Designing a nanobody against a Kroppenstedtia bacteriocin

The starting design is a nanobody that sits across the strands and neighbouring loops of its target, a lactococcin 972 family bacteriocin from Kroppenstedtia.

Target: MSLALALTFASVSSANAASGSVDLTDVAPLKSDAVTPFSENVGGGTWDYGTRLVNFGTQKEVYSNYYHATKNHGSTAQIGTKSNSSCVRPKSTSYASARGGLFDSTRAFWNTSCKP

Starting nanobody: QVQLQESGGGLEQAGDSLRLSCAASGLTSDDYFMGWFRQAPGKEREFVAYIDWSDGFTYYTNSVKGRFTISRDNAKNTVYLQMNSLKPEDTAVYYCARNDFGGNRRDPRWYPYWGQGTQVTVSS

The predicted pose of the binder on its target:
Amino acid sequence: MSLALALTFASVSSANAASGSVDLTDVAPLKSDAVTPFSENVGGGTWDYGTRLVNFGTQKEVYSNYYHATKNHGSTAQIGTKSNSSCVRPKSTSYASARGGLFDSTRAFWNTSCKP
Amino acid sequence: QVQLQESGGGLEQAGDSLRLSCAASGLTSDDYFMGWFRQAPGKEREFVAYIDWSDGFTYYTNSVKGRFTISRDNAKNTVYLQMNSLKPEDTAVYYCARNDFGGNRRDPRWYPYWGQGTQVTVSS
């Protein structure tokens, strides 16, 4: 395994600094007793995302929450064909969520490129 | 619009008890969390407790476990913080907060809705 390719990959990290996403389709939804969703530092901000069971366990919700102290920023939550987005100014949290079927595809997004 | 109003703060002596209330209005869904946070002068707002509205699951920061109890009254759309065995270090403005979106329940950045706060002062 060549780490030299991973080091040149640092320029790819710079190319991804304005946005990112994660496919959560195969991630088991959190129950109400779950304490820690996924959390990552990305794009200079803090990204909190995941899926959970809602409506007495009959539906699944995807959420994407993104905080950035210095840049306009946003987030998007997608489930099945539904998509909800938010874009906010610095020092506020962008909250996005959507609800759908238990087996619907899910994806969460963050960005620092949106304009509120 | 979700609106939150705290009440019940005051001046107490160490060892006393106090019950805070947070009246909530807005969404009818049971799939949200209510939290209590506090902020002492010159410090950042810190997590105290949360309750999952749907099933009543509760969680507490270590410094208040065994002394504080978060509870709810669905008929009154009200969440409570029962604070027993008060200590001077509990002195702070106490805020209730609501999260409708999932996510980390212990970090104030992940709560979109906040009350105005109520002052609790505990003298030695």
């Amino acid at each position: 395994m060549s780490l030299a390719l991973a080091l040149t990959f640092a320029s790819v990290s710079s190319a991804n600094a304005a946005s990112g996403s994660v496919d959560l389709t195969d991630v088991a939804p959190l129950k109400s007793d779950a304490v820690t969703p996924f959390s990552e530092n990305v794009g200079g901000g803090t990204w909190d995302y995941g899926t959970r069971l809602v409506n007495f366990g009959t539906q699944k919700e995807v959420y994407s929450n993104y905080y950035h102290a210095t840049k306009n920023h946003g987030s998007t939550a997608q489930i099945g064909t539904k998509s909800n987005s938010s874009c906010v100014r610095p020092k506020s949290t962008s909250y996005a969520s959507a609800r759908g079927g238990l087996f619907d595809s899910t994806r969460a997004f963050w960005n620092t490129s949106c304009k509120p | 619009q979700v609106q939150l109003q705290e009440s019940g703060g005051g001046l107490e002596q160490a060892g006393d008890s106090l019950r805070l209330s947070c009246a909530a209005s807005g969404l009818t869904s049971d799939d949200y969390f209510m939290g209590w946070f506090r902020q002492a002068p010159g410090k950042e707002r810190e997590f105290v407790a949360y309750i999952d509205w749907s099933d009543g699951f509760t969680y507490y920061t270590n410094s208040v476990k065994g002394r504080f109890t978060i509870s709810r009254d669905n008929a009154k759309n009200t969440v409570y913080l029962q604070m027993n065995s008060l200590k001077p270090e509990d002195t702070a403005v106490y805020y209730c907060a609501r999260n409708d979106f999932g996510g980390n329940r212990r970090d104030p950045r992940w709560y979109p809705y906040w009350g105005q706060g109520t002052q609790v002062t505990v003298s030695s």

Residues are numbered sequentially along each chain, not by an antibody scheme. Of the binder's three recognition loops, CDR1 lies by target Arg52, Val54 and Arg99, and CDR2 reaches target Asp33. CDR3 hydrogen-bonds to the target through its backbone and rests its Trp110 among target residues including Thr46, Asp48 and Tyr67.

Each design makes one swap in the template, the best binder so far. All structures and outcomes here come from a prediction model, and real binding may differ.

1. What happens on changing phenylalanine 101 to histidine in CDR3, where the ring rests against target Tyr95? The predicted effect is positive, and this design becomes the template. His101 keeps that contact and adds a hydrogen bond to target Ser97. A polar ring probably suits a spot that offers both an aromatic surface and a hydroxyl group.

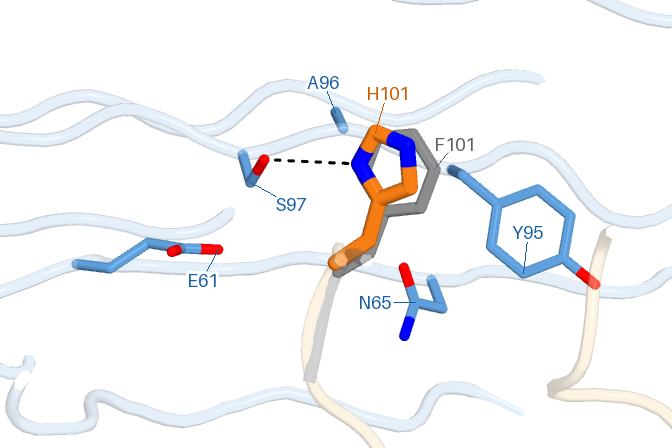
Binder phenylalanine 101 (gray) to histidine (orange), with target residues including Glu61, Tyr95 and Ser97 in blue. Here and below, any dashes link polar atoms that lie close in one sampled model; a bond that most other predictions lack is treated as absent in the text.

2. CDR1's Phe33 has no lasting target contact in this template, so what follows from phenylalanine 33 to arginine? The result is a large predicted loss. Arg33 puts a positive charge near target Arg52, and binder Asp55 loses its hydrogen bond to target Ser32. Repulsion between the arginines is the likely cause.

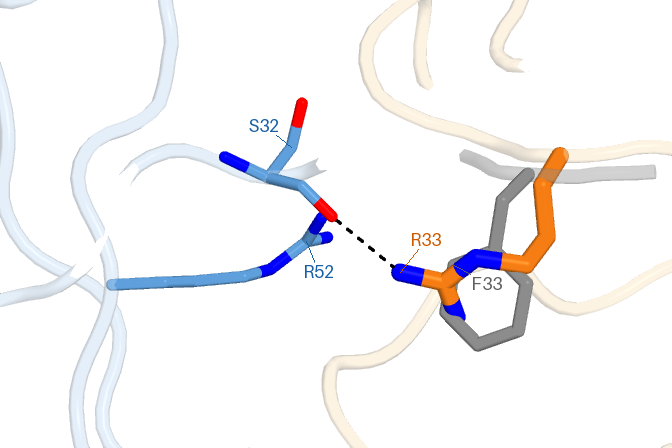
Binder phenylalanine 33 to arginine, with target Ser32 and Arg52.

3. Asn99 in CDR3 also lacks a steady partner on the target. How does asparagine 99 to serine fare? It is expected to enhance affinity greatly, and the swap joins the template. Ser99 has no steady partner either, but binder His101 now leans on target Ser97, and the backbone of binder Gly102 bonds to target Glu61. The smaller side chain may act indirectly, letting the loop settle.

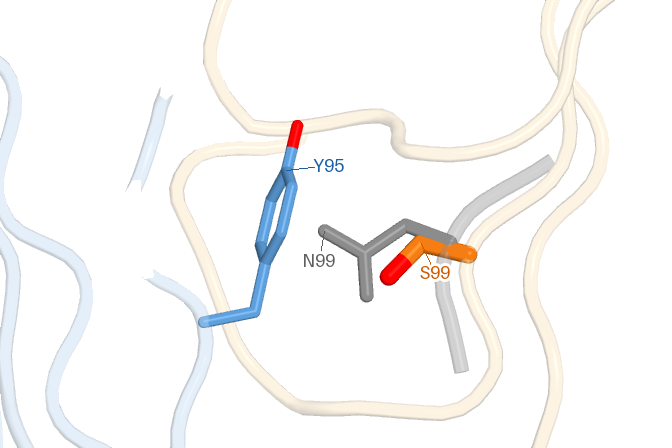
Binder asparagine 99 to serine, with target Tyr95.

4. In CDR1, Asp31 forms a salt bridge with target Arg99, lies against target Val54 and hydrogen-bonds to the backbone of target Asn55, while its own backbone bonds to target Arg52. What does aspartate 31 to tyrosine do? By the model, this design is much less likely to bind. Tyr31 keeps the Arg52 bond and reaches target Phe56, but the salt bridge and Asn55 bond disappear, as do CDR2's contacts with target Ser32 and Asp33. Added surface apparently cannot replace the acid's polar interactions.

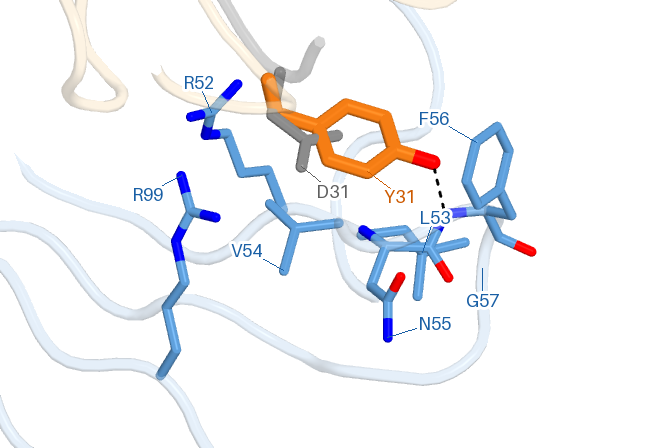
Binder aspartate 31 to tyrosine, with target Arg52, Val54, Asn55, Phe56 and Arg99.

5. What about aspartate 31 to tryptophan, at the same binder site facing target Asn55 and Arg99? The predicted effect is negative. Trp31 spreads over target Val54, Asn55, Phe56 and Arg99, and the backbones of binder Trp31 and Asp100 gain bonds to that arginine. These seem not to repay the loss of the charge pair and the Asn55 bond.

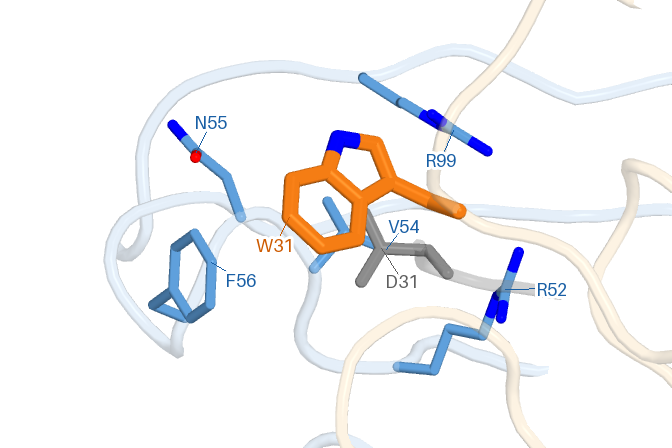
Binder aspartate 31 to tryptophan, with target Val54, Asn55, Phe56 and Arg99.

6. Tyr111 in CDR3 hydrogen-bonds to target Tyr95 through its backbone. What comes of tyrosine 111 to serine? A large predicted loss follows, and the model can no longer place the binder with confidence, so there are no new contacts to interpret. Serine has the same backbone atoms, which suggests that the tyrosine ring helps hold the loop in shape.

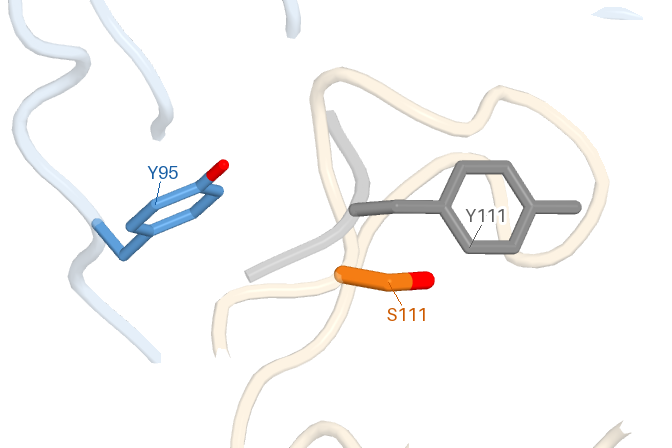
Binder tyrosine 111 to serine, with target Tyr95.

7. How does the binder respond to phenylalanine 57 to proline in CDR2, where the ring touches target Asp33? This is a predicted gain, and the template now carries it. Pro57 sits against target Ser32. Binder Asp55 gives up its bond to that serine, but binder Trp53 now meets target Ser32 and Arg52 and bonds to the backbone of target Leu53. Proline restricts the backbone and may thereby position the tryptophan.

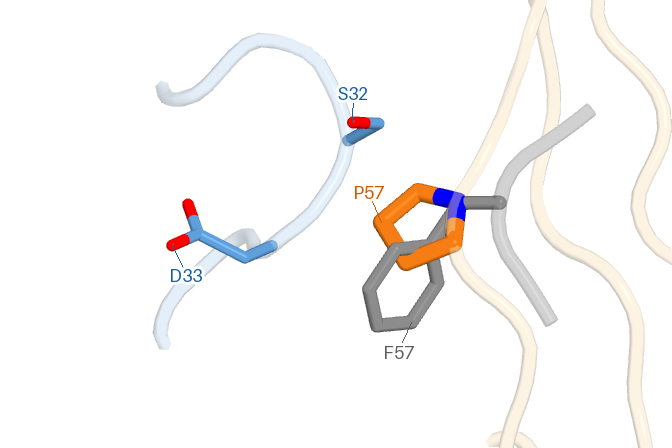
Binder phenylalanine 57 to proline, with target Ser32 and Asp33.

8. Binder Asp31 still pairs with target Arg99 in this template. Where does aspartate 31 to phenylalanine lead? It is expected to reduce affinity sharply. Phe31 touches target Asn55 and Arg99, but its side chain offers neither charge nor hydrogen bonds, which probably explains much of the loss. Binder Trp53 also trades its recent contacts for target Phe56.

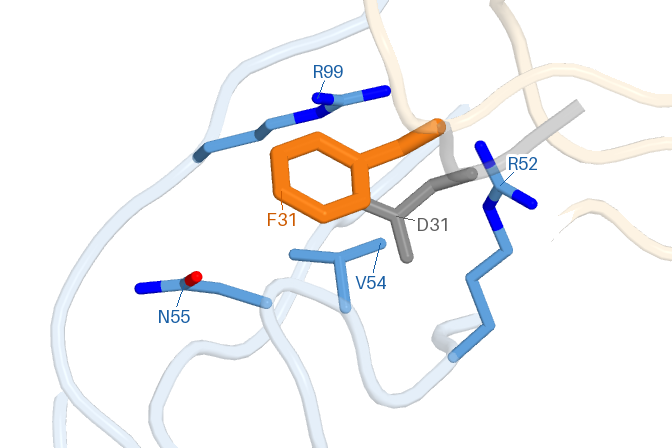
Binder aspartate 31 to phenylalanine, with target Arg52, Val54, Asn55 and Arg99.

9. CDR2's Asp52 lies against target Ser32. What is the effect of aspartate 52 to histidine? The predicted effect is strongly negative. His52 still touches the serine, but binder Trp53 no longer rests on target Ser32 and Arg52, and binder Asp31 fits less closely against target Arg99. The larger side chain, or the missing negative charge, may unsettle CDR2.

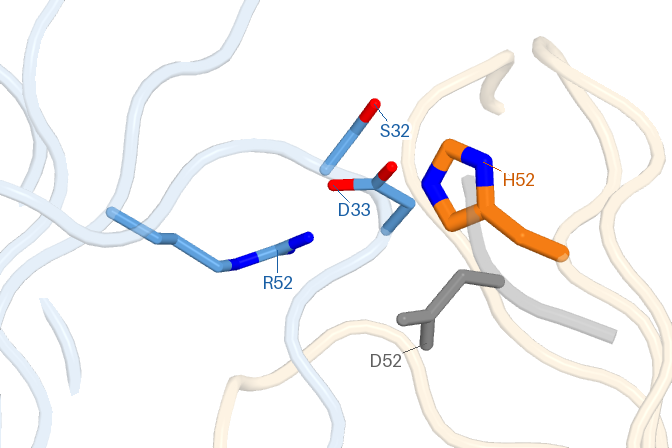
Binder aspartate 52 to histidine, with target Ser32, Asp33 and Arg52.

10. Near the end of CDR3, Pro112 rests on target Tyr95. Does proline 112 to tryptophan help or hurt? The model finds the design far less likely to bind. Trp112 keeps the tyrosine contact, but a hydrogen bond that the template makes between binder His101 and target Glu61 is lost. Proline's compact, rigid ring may matter to the shape of the whole loop.

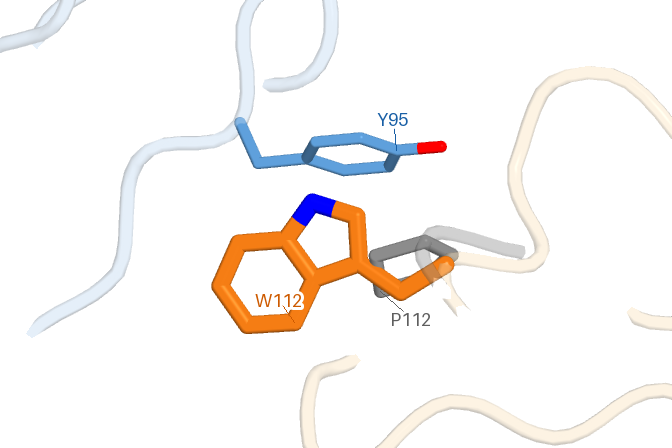
Binder proline 112 to tryptophan, with target Tyr95.

11. Gly103 in CDR3 only grazes target Asp48, Tyr63 and Asn65. What does glycine 103 to threonine bring? It brings a large predicted loss. Thr103 bonds to target Asp48 through both backbone and side chain, yet binder Trp53 loses its hold on target Ser32, Arg52 and Leu53. Making room for a side chain here seems to cost contacts elsewhere.

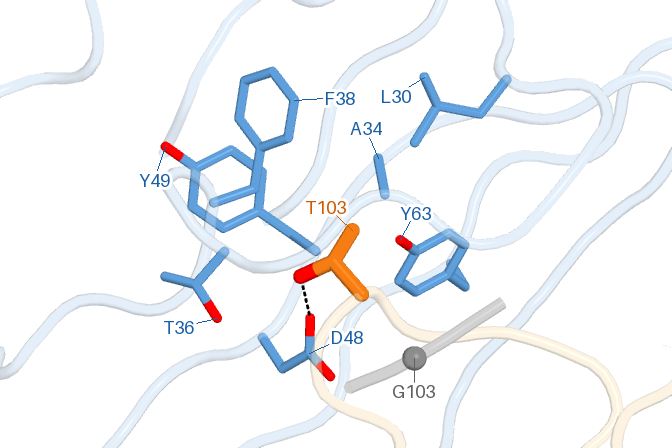
Binder glycine 103 to threonine, the old binder overlaid on the new pose, with target Thr36, Asp48 and Tyr63.

12. Back at the binder proline beside target Tyr95, how does proline 112 to tyrosine turn out? This swap is expected to reduce affinity. Tyr112 keeps the contact, and binder Trp110 gains a bond to target Asp48. Binder His101, however, now rests on target Tyr95 and loses its bonds to target Glu61 and Ser97. As with tryptophan, replacing proline appears to disturb another part of CDR3.

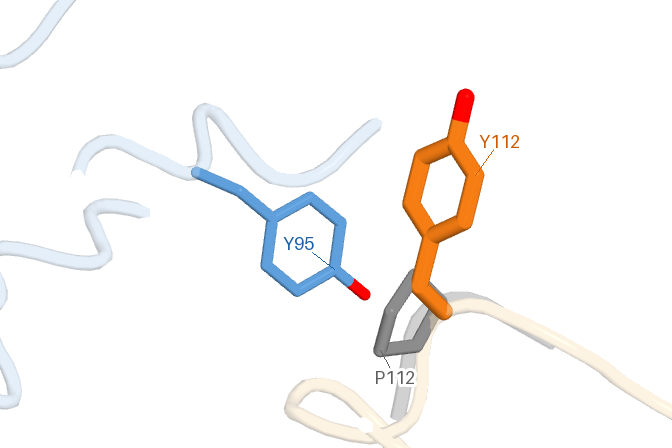
Binder proline 112 to tyrosine, with target Tyr95.

13. What of glycine 103 to arginine, where the binder skims target Asp48, Tyr63 and Asn65? The predicted loss is large. Arg103 reaches target Thr36 and Asp48, but the binder shifts, and its Asp31 loses contacts with target Val54, Asn55 and Arg99. Together with the threonine result, this suggests a need for glycine's small size or flexibility.

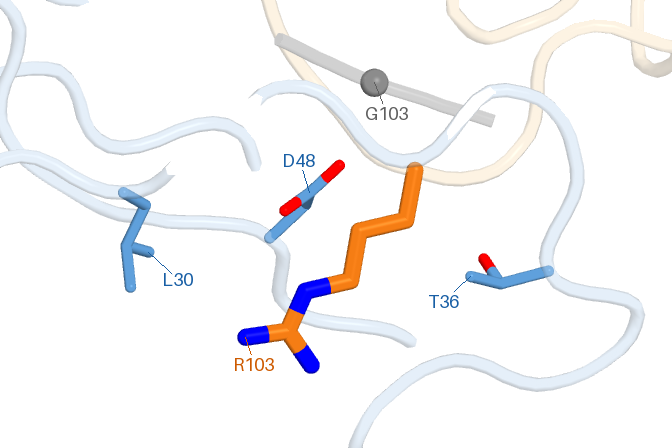
Binder glycine 103 to arginine, the old binder overlaid on the new pose, with target Leu30, Thr36 and Asp48.

14. Ser54 in CDR2 makes only glancing contact with target Lys31. What happens with serine 54 to leucine? Predicted binding is essentially unchanged, so the template keeps serine. Leu54 finds target Phe56, while binder His101 loses its bond to target Glu61. The new hydrophobic contact and the lost bond may roughly cancel.

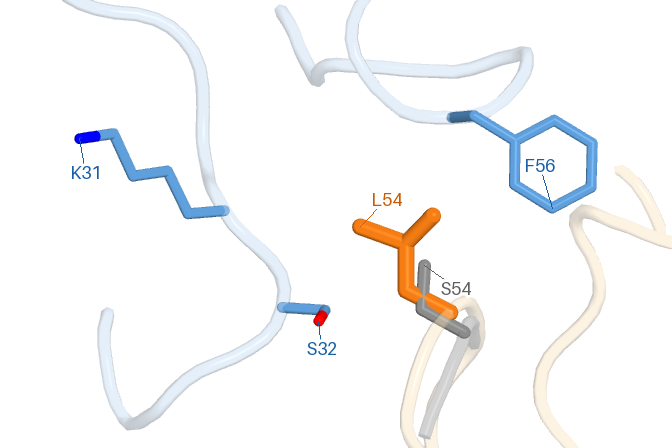
Binder serine 54 to leucine, with target Lys31, Ser32 and Phe56.

15. How does aspartate 52 to leucine play out, at the CDR2 position next to target Ser32? The design is less likely to bind, by the model. Leu52 touches target Asp33 instead, binder Trp53 loses its contacts, and binder Arg105 comes near the like-charged target Arg52. Since histidine also disturbs Trp53, the small acid probably helps organize this region.

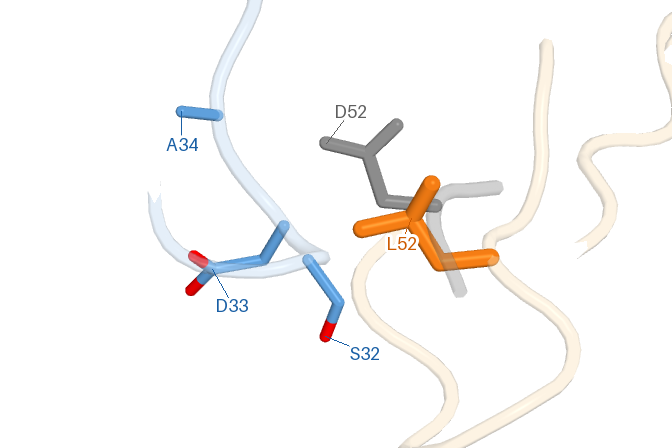
Binder aspartate 52 to leucine, with target Ser32, Asp33 and Ala34.

16. The backbone of CDR3's Gly102 bonds to target Glu61 and Asn65. What results from glycine 102 to alanine? Affinity is expected to fall steeply. Ala102 meets target Arg52 and Tyr63 and keeps the Asn65 bond, but loses the one to Glu61. The binder moves: its Asp31 and Asp52 form salt bridges with target Arg52, while Asp31 leaves target Val54 and Asn55. Even a methyl group seems too much for the original fit.

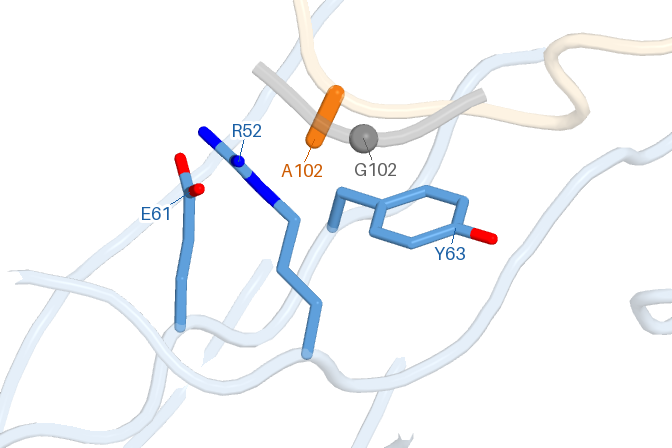
Binder glycine 102 to alanine, with target Arg52, Glu61 and Tyr63.

17. Asn104 in CDR3 bonds to target Asp48 through its backbone. What does asparagine 104 to valine change? Its predicted effect is strongly negative. Val104 keeps the bond and nestles against target Pro37 and Asp48, but binder Trp53 loses its contacts and binder Arg105 approaches target Arg52. The local contacts do not explain the loss, though branched valine may disfavor a backbone shape that asparagine allows.

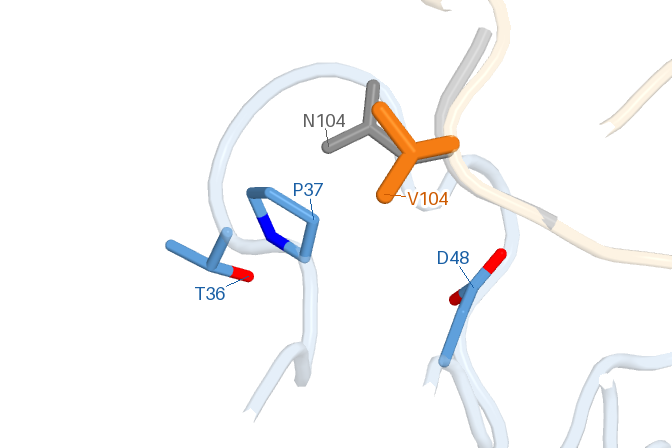
Binder asparagine 104 to valine, with target Thr36, Pro37 and Asp48.

18. What follows from aspartate 31 to alanine, where the binder's acid bonds to target Asn55 and Arg99? The answer is a predicted loss. Ala31 retains only the backbone bond to target Arg52 and the contact with target Val54. Binder Asp30 takes over the salt bridge and the Asn55 bond, but binder Trp53 and His101 lose their respective bonds to target Leu53 and Glu61. The neighbouring acid seems an imperfect substitute.

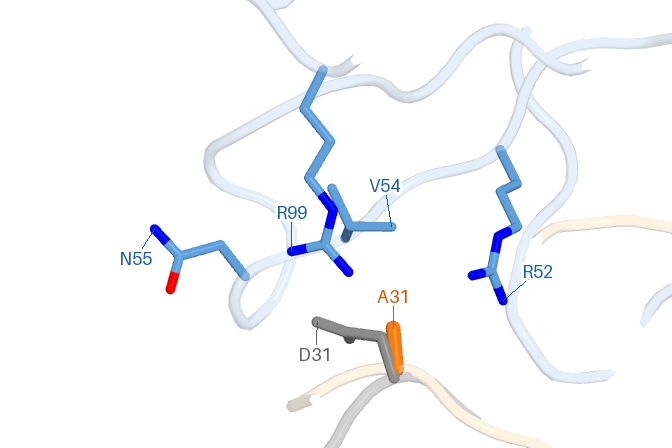
Binder aspartate 31 to alanine, with target Arg52, Val54, Asn55 and Arg99.

The best overall is design 7, which combines phenylalanine 101 to histidine, asparagine 99 to serine and phenylalanine 57 to proline. The model places it confidently and finds it far more likely to bind than the starting nanobody.

Final nanobody: QVQLQESGGGLEQAGDSLRLSCAASGLTSDDYFMGWFRQAPGKEREFVAYIDWSDGPTYYTNSVKGRFTISRDNAKNTVYLQMNSLKPEDTAVYYCARSDHGGNRRDPRWYPYWGQGTQVTVSS

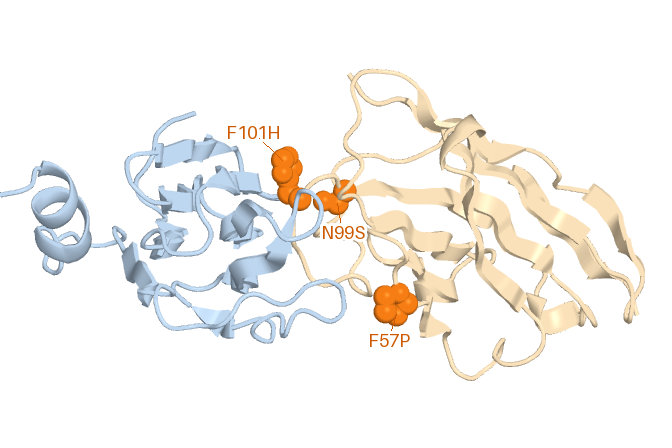
The whole final complex, with the target pale blue, the binder pale orange and the side chains that differ from the start as orange spheres.

The predictions favor a binder whose CDR3 lies closely along the target's strands. Its Arg109 and Trp110 cover the patch around target Thr46 and Tyr67, a polar ring at binder position 101 bonds to target Glu61 and Ser97, and the loop's backbone bonds to target residues including Asp48, Asn65 and Tyr95. That fit appears to depend on binder residues that shape the loop: a small serine at 99, glycines at 102 and 103, asparagine at 104, tyrosine at 111 and proline at 112.

In CDR1, the model prefers aspartate at 31, facing target Arg99, over alanine and every aromatic tried. In CDR2, it prefers Asp52 and Pro57 beside target Ser32, with binder Trp53 reaching target Arg52 and Leu53. The predictions argue against a positive charge at binder position 33 near target Arg52, against side chains on the CDR3 glycines, and against gaining a local contact at the expense of how the other loops sit.